# Design review: a nanobody against pyocin immunity protein

The target was pyocin immunity protein: MDAKTIERWIMNLGRPYETLVAEGVIPDQPLTELYKGRDWLTLKPGNGLELSFWAETKRFERLFITLLATVEGTTEYKGELPKPFAPVMSQSGVRATFGEPMESQGLTKLPLNTMVGGFDTYRLDPATHPNMKVSFQYTTTMQVKTLVFSLIDRGHD

The starting nanobody, numbered sequentially along its chain, was: QVQLQESGGGLVQAGGSLRLSCATSTHRFSRYIMAWFRQAPGKEREFVAVLSPSGEVLDYANSVKNRFTISRDNAKNTVYLQMNSLKPEDTAVYYCAAIWIDEGESNIFVLVNWGQGTQVTVSS

Predicted complex (target, then binder):
């Protein structure tokens, strides 16, 4: 995959699965369900790439890009990222580039002596990406492990 | 965004008991791992107890074992912490936490929602 394909997917957040297949935006592959009753359906068109659809509507609502695999058996995206996302690989770099996040969670100690690195979320430029946000999810050493592009106002919980 | 509201804190003498409650606004309450944490002045927030979505106790901090009991009432969207045999060392702000784990095919996402906290003060 290349940066143009990633950008095309970001621009199509909020559109139904059937429309995206018909327009050739995404491959004509069935959506999968990790477990019965899950709120999300999934399409994985390449290494480190996951498109997530709200199960009730089949609306495309989340794009995950895995940069550092932290789930066993998963792959990393090694292709190009759209600017300005390509040069930022740490929380300090993200914040230097994007400023203060609209929402964040820091390094957090969970039960059973588990730690998570948290995330920073930013509104995308409303002139080009209305109603869209990006979240940078971090490892416990504050390196960017996952980019998540999603809708700000999605109309459901 | 899950809204959490703790209650039941207050001043109690050593050896006494308190029951904390944490009410939630979400209809998805039964899907959350629920936990209690506490933070004494000048110290880091520390784990107290954690309860599975189904109500199974997953763990207690060693400092509270056999004195504190975590439970949940899914019909009331409420989690409880029964605190018995209280000690001055238990003095802290107690925080309820709702922990969501979204285990995707290629990503594990953990969101922690915190309440505002309730003060527990144990006098000698």
């Amino acid at each position: 995959m290349d940066a143009k394909t990633i950008e095309r997917w970001i621009m199509n957040l909020g559109r139904p699965y059937e429309t995206l297949v018909a327009e050739g935006v995404i491959p004509d592959q069935p959506l999968t369900e990790l477990y019965k009753g899950r709120d999300w359906l999934t399409l994985k068109p390449g290494n480190g790439l996951e498109l997530s659809f709200w199960a009730e509507t089949k609306r495309f609502e989340r794009l995950f890009i895995t940069l550092l695999a932290t789930v066993e058996g998963t792959t990393e995206y090694k292709g190009e990222l759209p600017k300005p996302f390509a040069p930022v690989m740490s929380q300090s770099g993200v914040r230097a580039t994007f400023g203060e996040p609209m929402e964040s969670q820091g390094l957090t100690k969970l039960p059973l002596n588990t730690m998570v690195g948290g995330f920073d979320t930013y509104r995308l430029d409303p002139a080009t990406h209305p109603n869209m946000k990006v979240s940078f999810q971090y490892t416990t050493t504050m390196q960017v492990k996952t980019l998540v592009f999603s809708l700000i106002d999605r109309g459901h919980d | 965004q899950v809204q959490l509201q703790e209650s039941g804190g207050g001043l109690v003498q050593a050896g006494g008991s308190l029951r904390l409650s944490c009410a939630t606004s979400t209809h998805r309450f039964s899907r959350y791992i629920m936990a209690w944490f506490r933070q004494a002045p000048g110290k880091e927030r520390e784990f107290v107890a954690v309860l599975s979505p189904s109500g199974e106790v997953l763990d207690y901090a060693n400092s509270v074992k056999n004195r504190f009991t975590i439970s949940r009432d899914n019909a009331k969207n409420t989690v409880y912490l029964q605190m018995n045999s209280l000690k001055p060392e238990d003095t802290a702000v107690y925080y309820c936490a709702a922990i969501w784990i979204d285990e995707g095919e290629s990503n594990i996402f953990v969101l922690v929602n915190w309440g505002q906290g309730t003060q527990v003060t144990v006098s000698s």

Every structure and binding outcome here came from prediction, and none from measurement.

## CDR1 and the CDR3 contacts with Gln105 and Glu50

The first mutant, Arg31Asn + Ala35Asp, was predicted to diminish binding sharply. In the binder's CDR1, Arg31 had formed a salt bridge with target Asp39, while Ala35 had only grazed target Pro111. The mutant could not be placed reliably on the target. Either losing the charge pair or putting a carboxylate near the nonpolar proline could have been responsible.

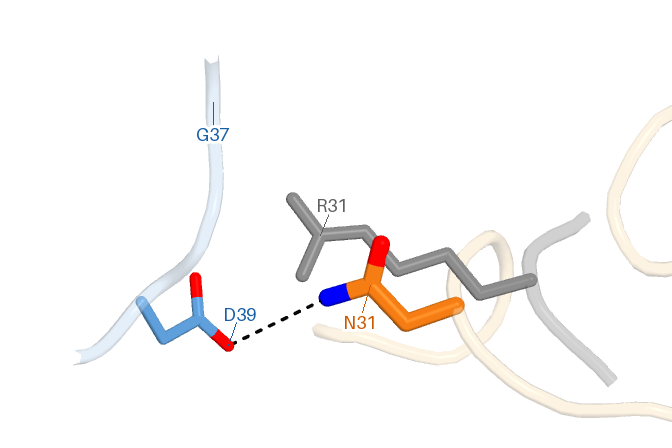
Arg31Asn near target Gly37 and Asp39, with the old side chain gray, the new one orange and target residues blue. Only one of the repeated predictions is pictured each time, with dashes for its possible hydrogen bonds; the text counts only contacts that most of the models share.

Glu103Tyr + Val110Trp, in CDR3, was computed to be strongly unfavorable. Binder Glu103 had lain at the fringe of target Leu34 and Arg38, whereas Val110 had rested against target Leu110 and Val116 and made a backbone hydrogen bond to Gln105. No dependable complex emerged. Tryptophan may have overfilled the valine's space, though its effect was not isolated.

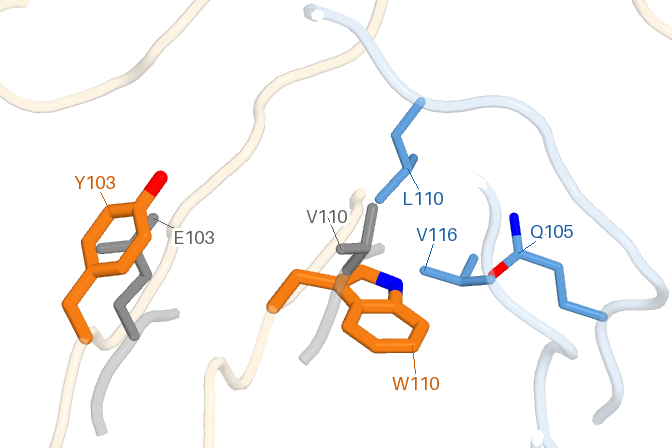
Glu103Tyr + Val110Trp, with target Gln105, Leu110 and Val116.

Ser106Phe was predicted to diminish binding greatly. The binder's serine had hydrogen-bonded to target Glu50 through both backbone and side chain, and had touched Thr74. With phenylalanine, the binding mode became uncertain, plausibly because a bulky ring did not fit this polar site.

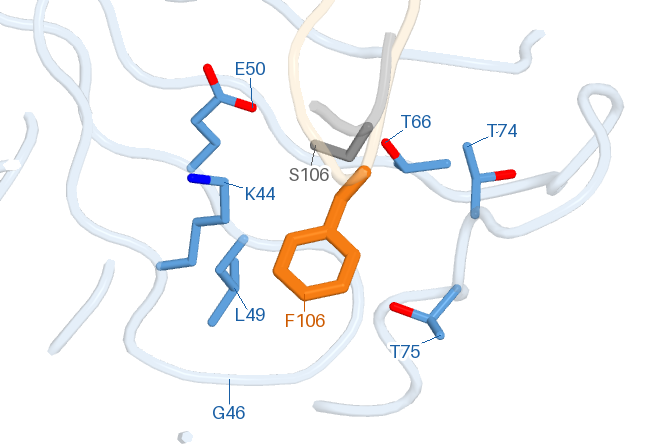
Ser106Phe among target Lys44, Glu50, Thr66 and Thr74.

Val110Ile was computed to be unfavorable. The isoleucine kept the backbone hydrogen bond to target Gln105 and the contact with target Leu110, but no longer met Val116. That one extra carbon carried a cost suggested a close fit around valine.

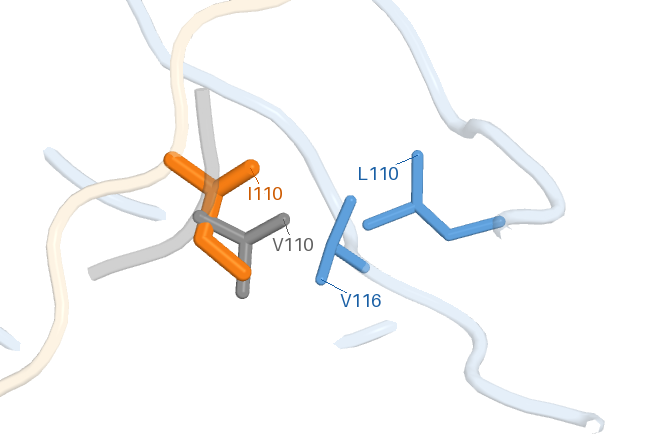
Val110Ile beside target Leu110 and Val116.

## The nonpolar surface at Pro111 and Phe119

For Ile99Met, the computed effect was highly unfavorable. Ile99, at the base of CDR3, had joined binder Phe37, Phe47 and Val50 around target Pro111. The mutant had no trustworthy placement, so a longer, flexible chain may have been a poor substitute for the compact, branched one. The starting sequence remained the working design.

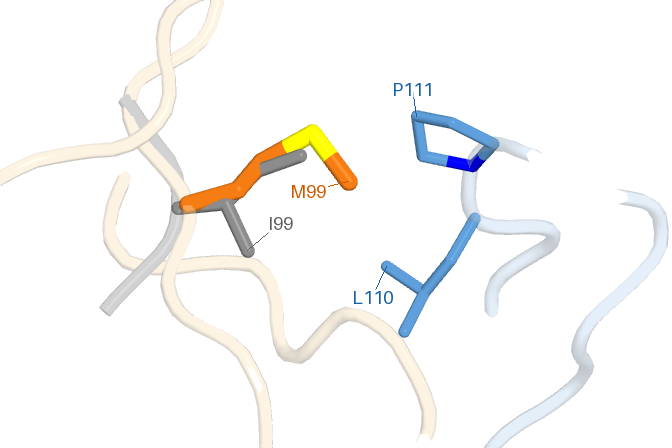
Ile99Met laid onto the earlier design's pose, beside target Leu110 and Pro111.

Phe109Leu + Leu111Ile was predicted to boost binding, and both mutations entered the working design. Before and after, binder residue 109 lay against target Phe119 and Gln137, and residue 111 against Phe119. The reshaped hydrophobic pair may have settled more comfortably on the target's ring, but the unchanged contacts did not explain the gain or assign it to either mutation.

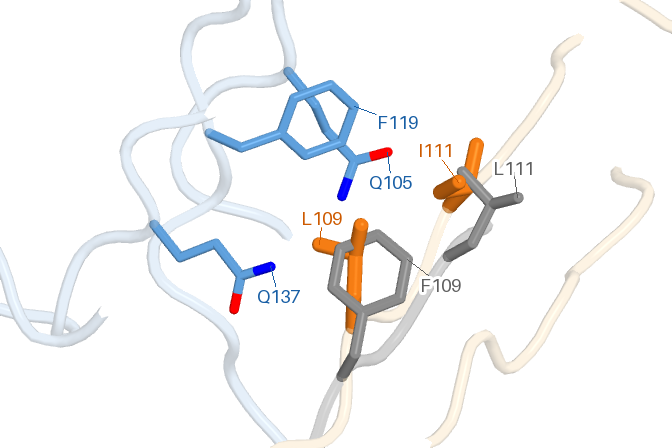
Phe109Leu + Leu111Ile with target Gln105, Phe119 and Gln137.

## The polar patch around Glu50

Ser106Thr was predicted to diminish binding. Threonine preserved the hydrogen bonds to target Glu50, added a backbone bond to Thr66, and leaned on Lys44 instead of Thr74. Elsewhere, binder Asp102 gained a salt bridge with target Arg38, but binder Glu105 lost its bridge to target Lys44 and its contact with Thr42, and binder Ile99 left target Pro111. The added methyl group seemed to have shifted the loop.

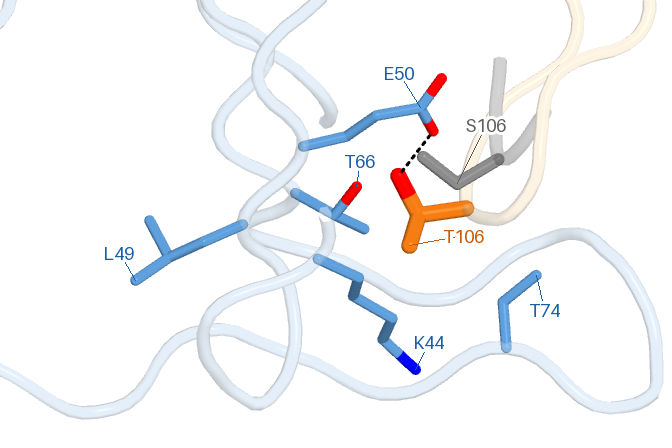
Ser106Thr among target Lys44, Glu50, Thr66 and Thr74.

Gly104Ser was computed to be favorable and was carried forward. The binder's glycine had only skimmed target Arg38, Glu50, Arg62 and Phe64. Serine hydrogen-bonded to Glu50 and sat against Phe64, although binder Glu105 gave up a hydrogen bond to target Thr42. A small hydroxyl-bearing side chain apparently filled spare room while giving the carboxylate another partner.

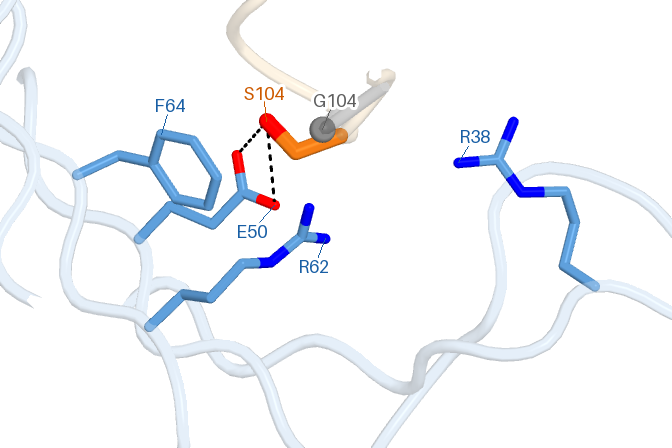
Gly104Ser with target Arg38, Glu50, Arg62 and Phe64.

Against this new working design, Ser104Met + Leu109Phe was predicted to diminish binding markedly. Methionine touched target Glu50 and Phe64 but could not reproduce the hydroxyl's hydrogen bond. The restored phenylalanine kept target Phe119 and Gln137 and also reached Val148. New polar contacts formed with target Arg38, Thr66 and Gln137, while packing against Pro111, Leu34 and Thr42 was lost. Both mutations altered positions involved in earlier gains, so either could have contributed.

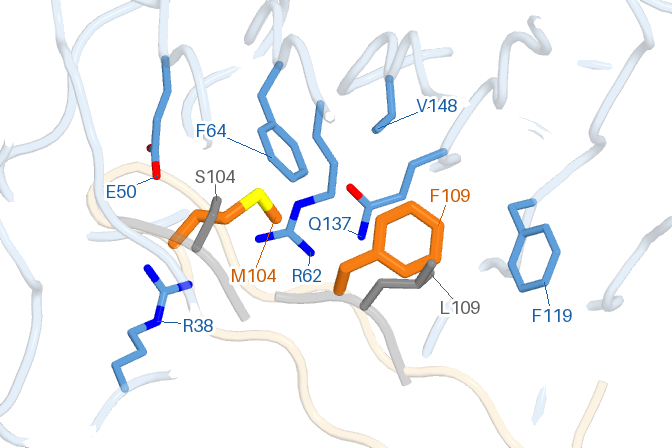
Ser104Met + Leu109Phe with target Glu50, Phe64, Phe119, Gln137 and Val148.

Ser104Arg was computed to be very unfavorable. It removed the serine that had engaged target Glu50 and Phe64, and left the complex without a credible arrangement. Although arginine can pair with glutamate, it was probably too long here, and target Arg38 and Arg62 may have repelled it.

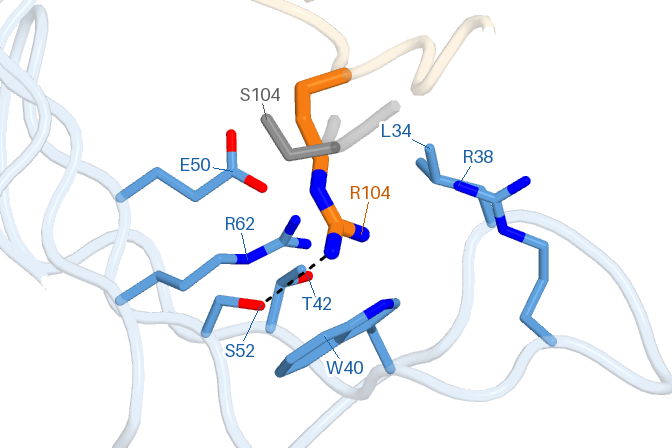
Ser104Arg near target Arg38, Trp40, Glu50 and Arg62.

Ser104Gly + Ser106His was predicted to diminish binding severely. Both binder hydroxyls that had bonded to target Glu50 were gone, and the nanobody's position became unreliable. Because glycine at 104 had supported a defined complex in earlier designs, the histidine ring was the likelier main cause, echoing phenylalanine at 106.

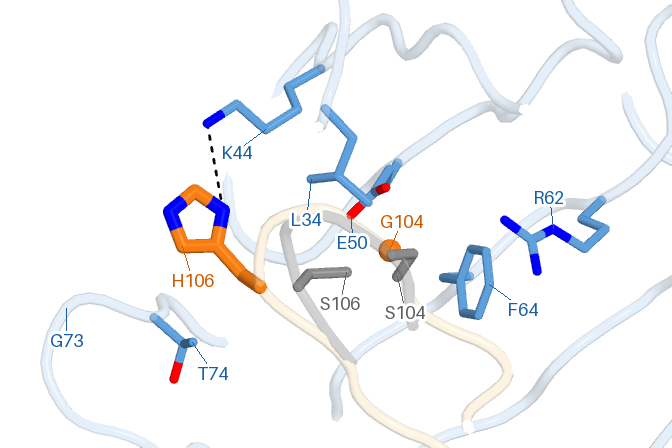
Ser104Gly + Ser106His with target Lys44, Glu50, Phe64 and Thr74.

## The strands carrying Gln137, Phe119 and Gln105

Leu109Lys left predicted binding essentially unchanged, and the working design kept leucine. Lysine maintained the packing with target Phe119 and Gln137, presumably through its hydrocarbon stem, and added a hydrogen bond to Ser135. Binder Arg28 also gained a salt bridge with target Asp157, and binder Ile108 a backbone bond to Gln137. The cost of partly burying a charge may have offset these additions.

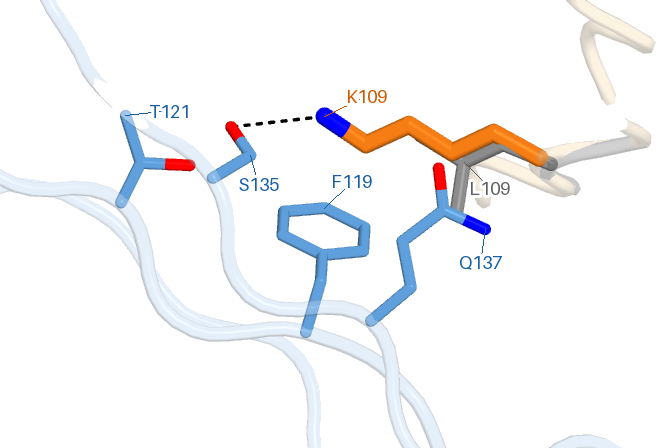
Leu109Lys beside target Phe119, Thr121, Ser135 and Gln137.

Arg28Lys + Asn107Arg was computed to be strongly unfavorable. Lysine kept residue 28's contact with target Asp157 and added a salt bridge to it. Binder Asn107 had nestled against target Phe64 and Thr146, hydrogen-bonding to Gln137 and Thr146. Arginine retained Phe64 and Gln137 but lost Thr146 and brought positive charge close to target Arg62. Binder Ile99 also slipped off target Pro111, while binder Glu105 regained its bond to target Thr42. The contacts pointed toward position 107, though it was never changed alone.

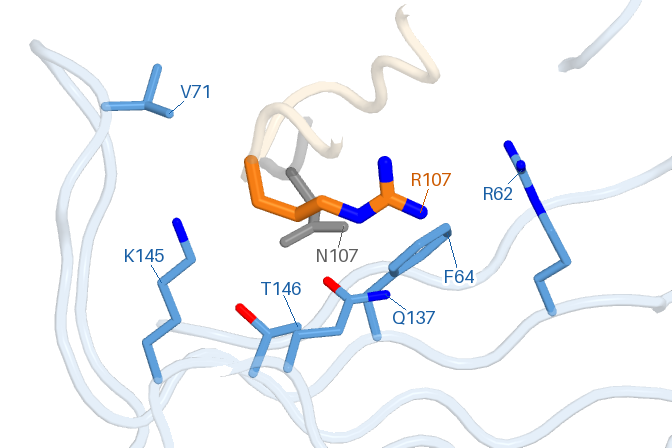
Asn107Arg among target Arg62, Phe64, Gln137 and Thr146.

Val112Asn was predicted to diminish binding steeply. The binder's valine had made a backbone hydrogen bond to target Gln105, and the mutant yielded no convincing complex. Asparagine could in principle make the same bond, so that contact alone did not account for the loss. Valine's preference for an extended backbone may have mattered.

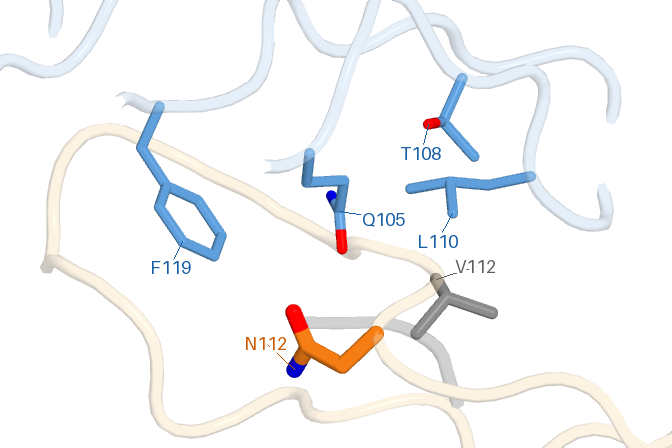
Val112Asn laid onto the earlier design's pose, with target Gln105, Thr108, Leu110 and Phe119.

Ile111Thr was computed to be roughly neutral and was not adopted. Isoleucine had pressed against target Phe119, whereas threonine only brushed it and Gln105. Meanwhile, binder Val112 picked up a contact with target Thr108. Either that compensated, or the packing at 111 had contributed little.

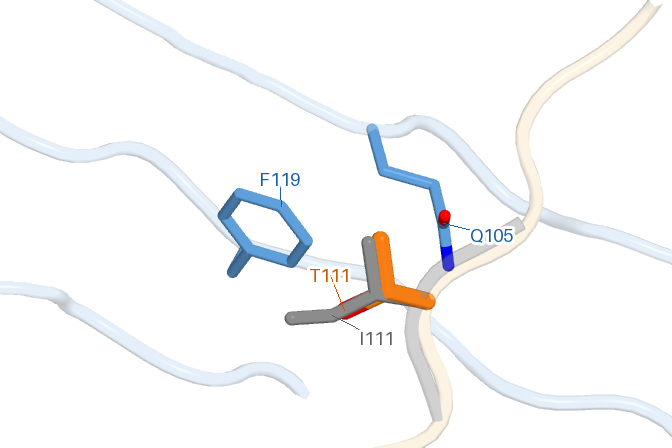
Ile111Thr beside target Gln105 and Phe119.

## Pro111 and the Lys44 side of the interface

Ile99Trp was predicted to diminish binding by a wide margin. Like isoleucine, tryptophan lay against target Pro111, so the contacts offered no explanation. Together with the methionine result, it suggested that this binder position depended on shape as well as hydrophobicity.

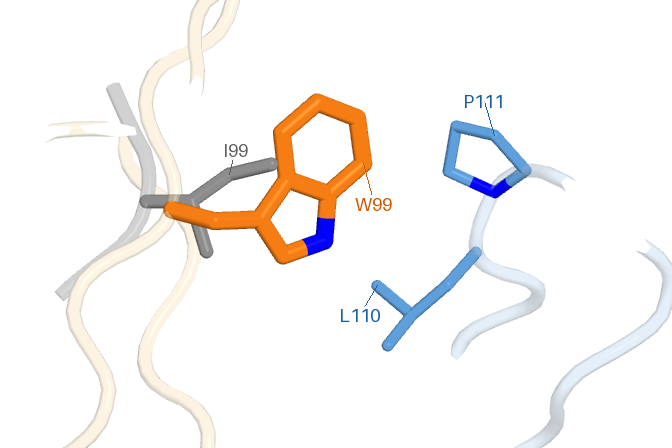
Ile99Trp beside target Leu110 and Pro111.

Glu105Tyr + Ser106Asp made little difference to predicted binding, and the working design stayed as it was. Tyrosine gave up the salt bridge with target Lys44 but kept the packing against Leu34, Thr42 and Lys44. It added contact with target Glu50 and hydrogen bonds to Thr32 and the backbone of Glu33. Aspartate took over the Lys44 bridge and touched target Glu50, Thr66 and Thr74, but replaced serine's side-chain bond to Glu50 with a close approach of like charges. Both backbone bonds to Glu50 survived, while binder Asn107 lost contact with target Phe64. Gains and losses appeared to cancel.

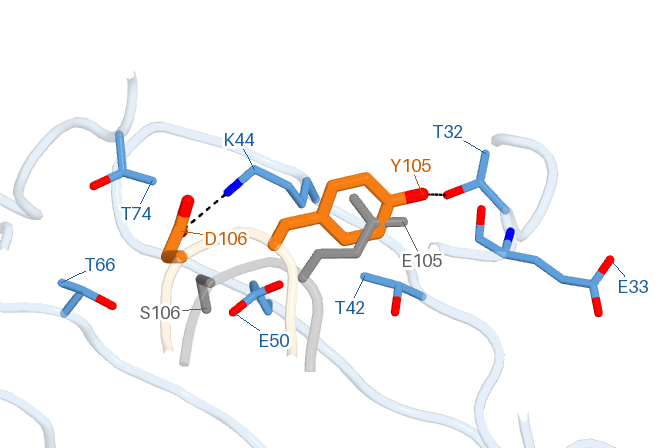
Glu105Tyr + Ser106Asp with target Thr32, Glu33, Lys44, Glu50 and Thr66.

## The interface as a whole

The best design carried Gly104Ser + Phe109Leu + Leu111Ile. Its complex was modelled with confidence, and it was predicted to bind far better than the starting nanobody.

Its sequence was: QVQLQESGGGLVQAGGSLRLSCATSTHRFSRYIMAWFRQAPGKEREFVAVLSPSGEVLDYANSVKNRFTISRDNAKNTVYLQMNSLKPEDTAVYYCAAIWIDESESNILVIVNWGQGTQVTVSS

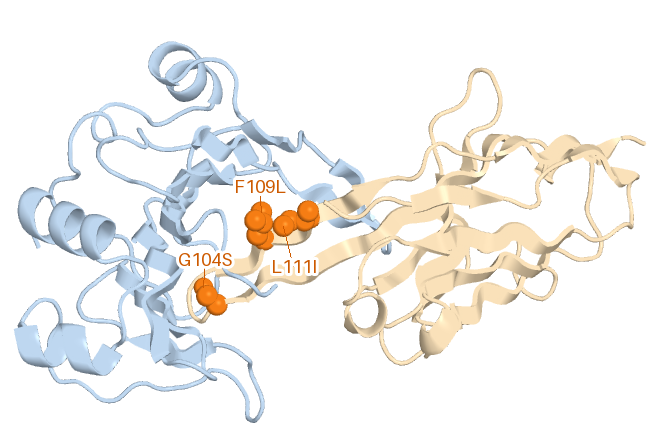
The final complex, with the target pale blue, the binder pale orange and the side chains changed by Gly104Ser + Phe109Leu + Leu111Ile as orange spheres.

The predictions favored an interface carried mainly by CDR3, with small polar side chains facing target Glu50. Serine suited binder positions 104 and 106, and every mutant with a long or ring-bearing residue at either fared much worse. Even threonine was costly at 106, although aspartate was tolerated alongside Tyr105, with a salt bridge to target Lys44 preserved. Binder Asn107 appeared well matched to target Gln137 and Thr146, and binder Arg31 and Asp102 supplied charge partners for target Asp39 and Arg62.

On the nonpolar side, the predictions favored compact, branched binder residues: Ile99 on target Pro111, Val110 on target Leu110 and Val116, and Val112 alongside target Gln105. Binder positions 109 and 111, over target Phe119, were more forgiving, doing well as leucine and isoleucine but accepting lysine and threonine, respectively. The changes to avoid, by these predictions, were longer or bulkier side chains at 99 and 110, large ones beside target Glu50, asparagine at 112, and probably positive charge near target Arg62.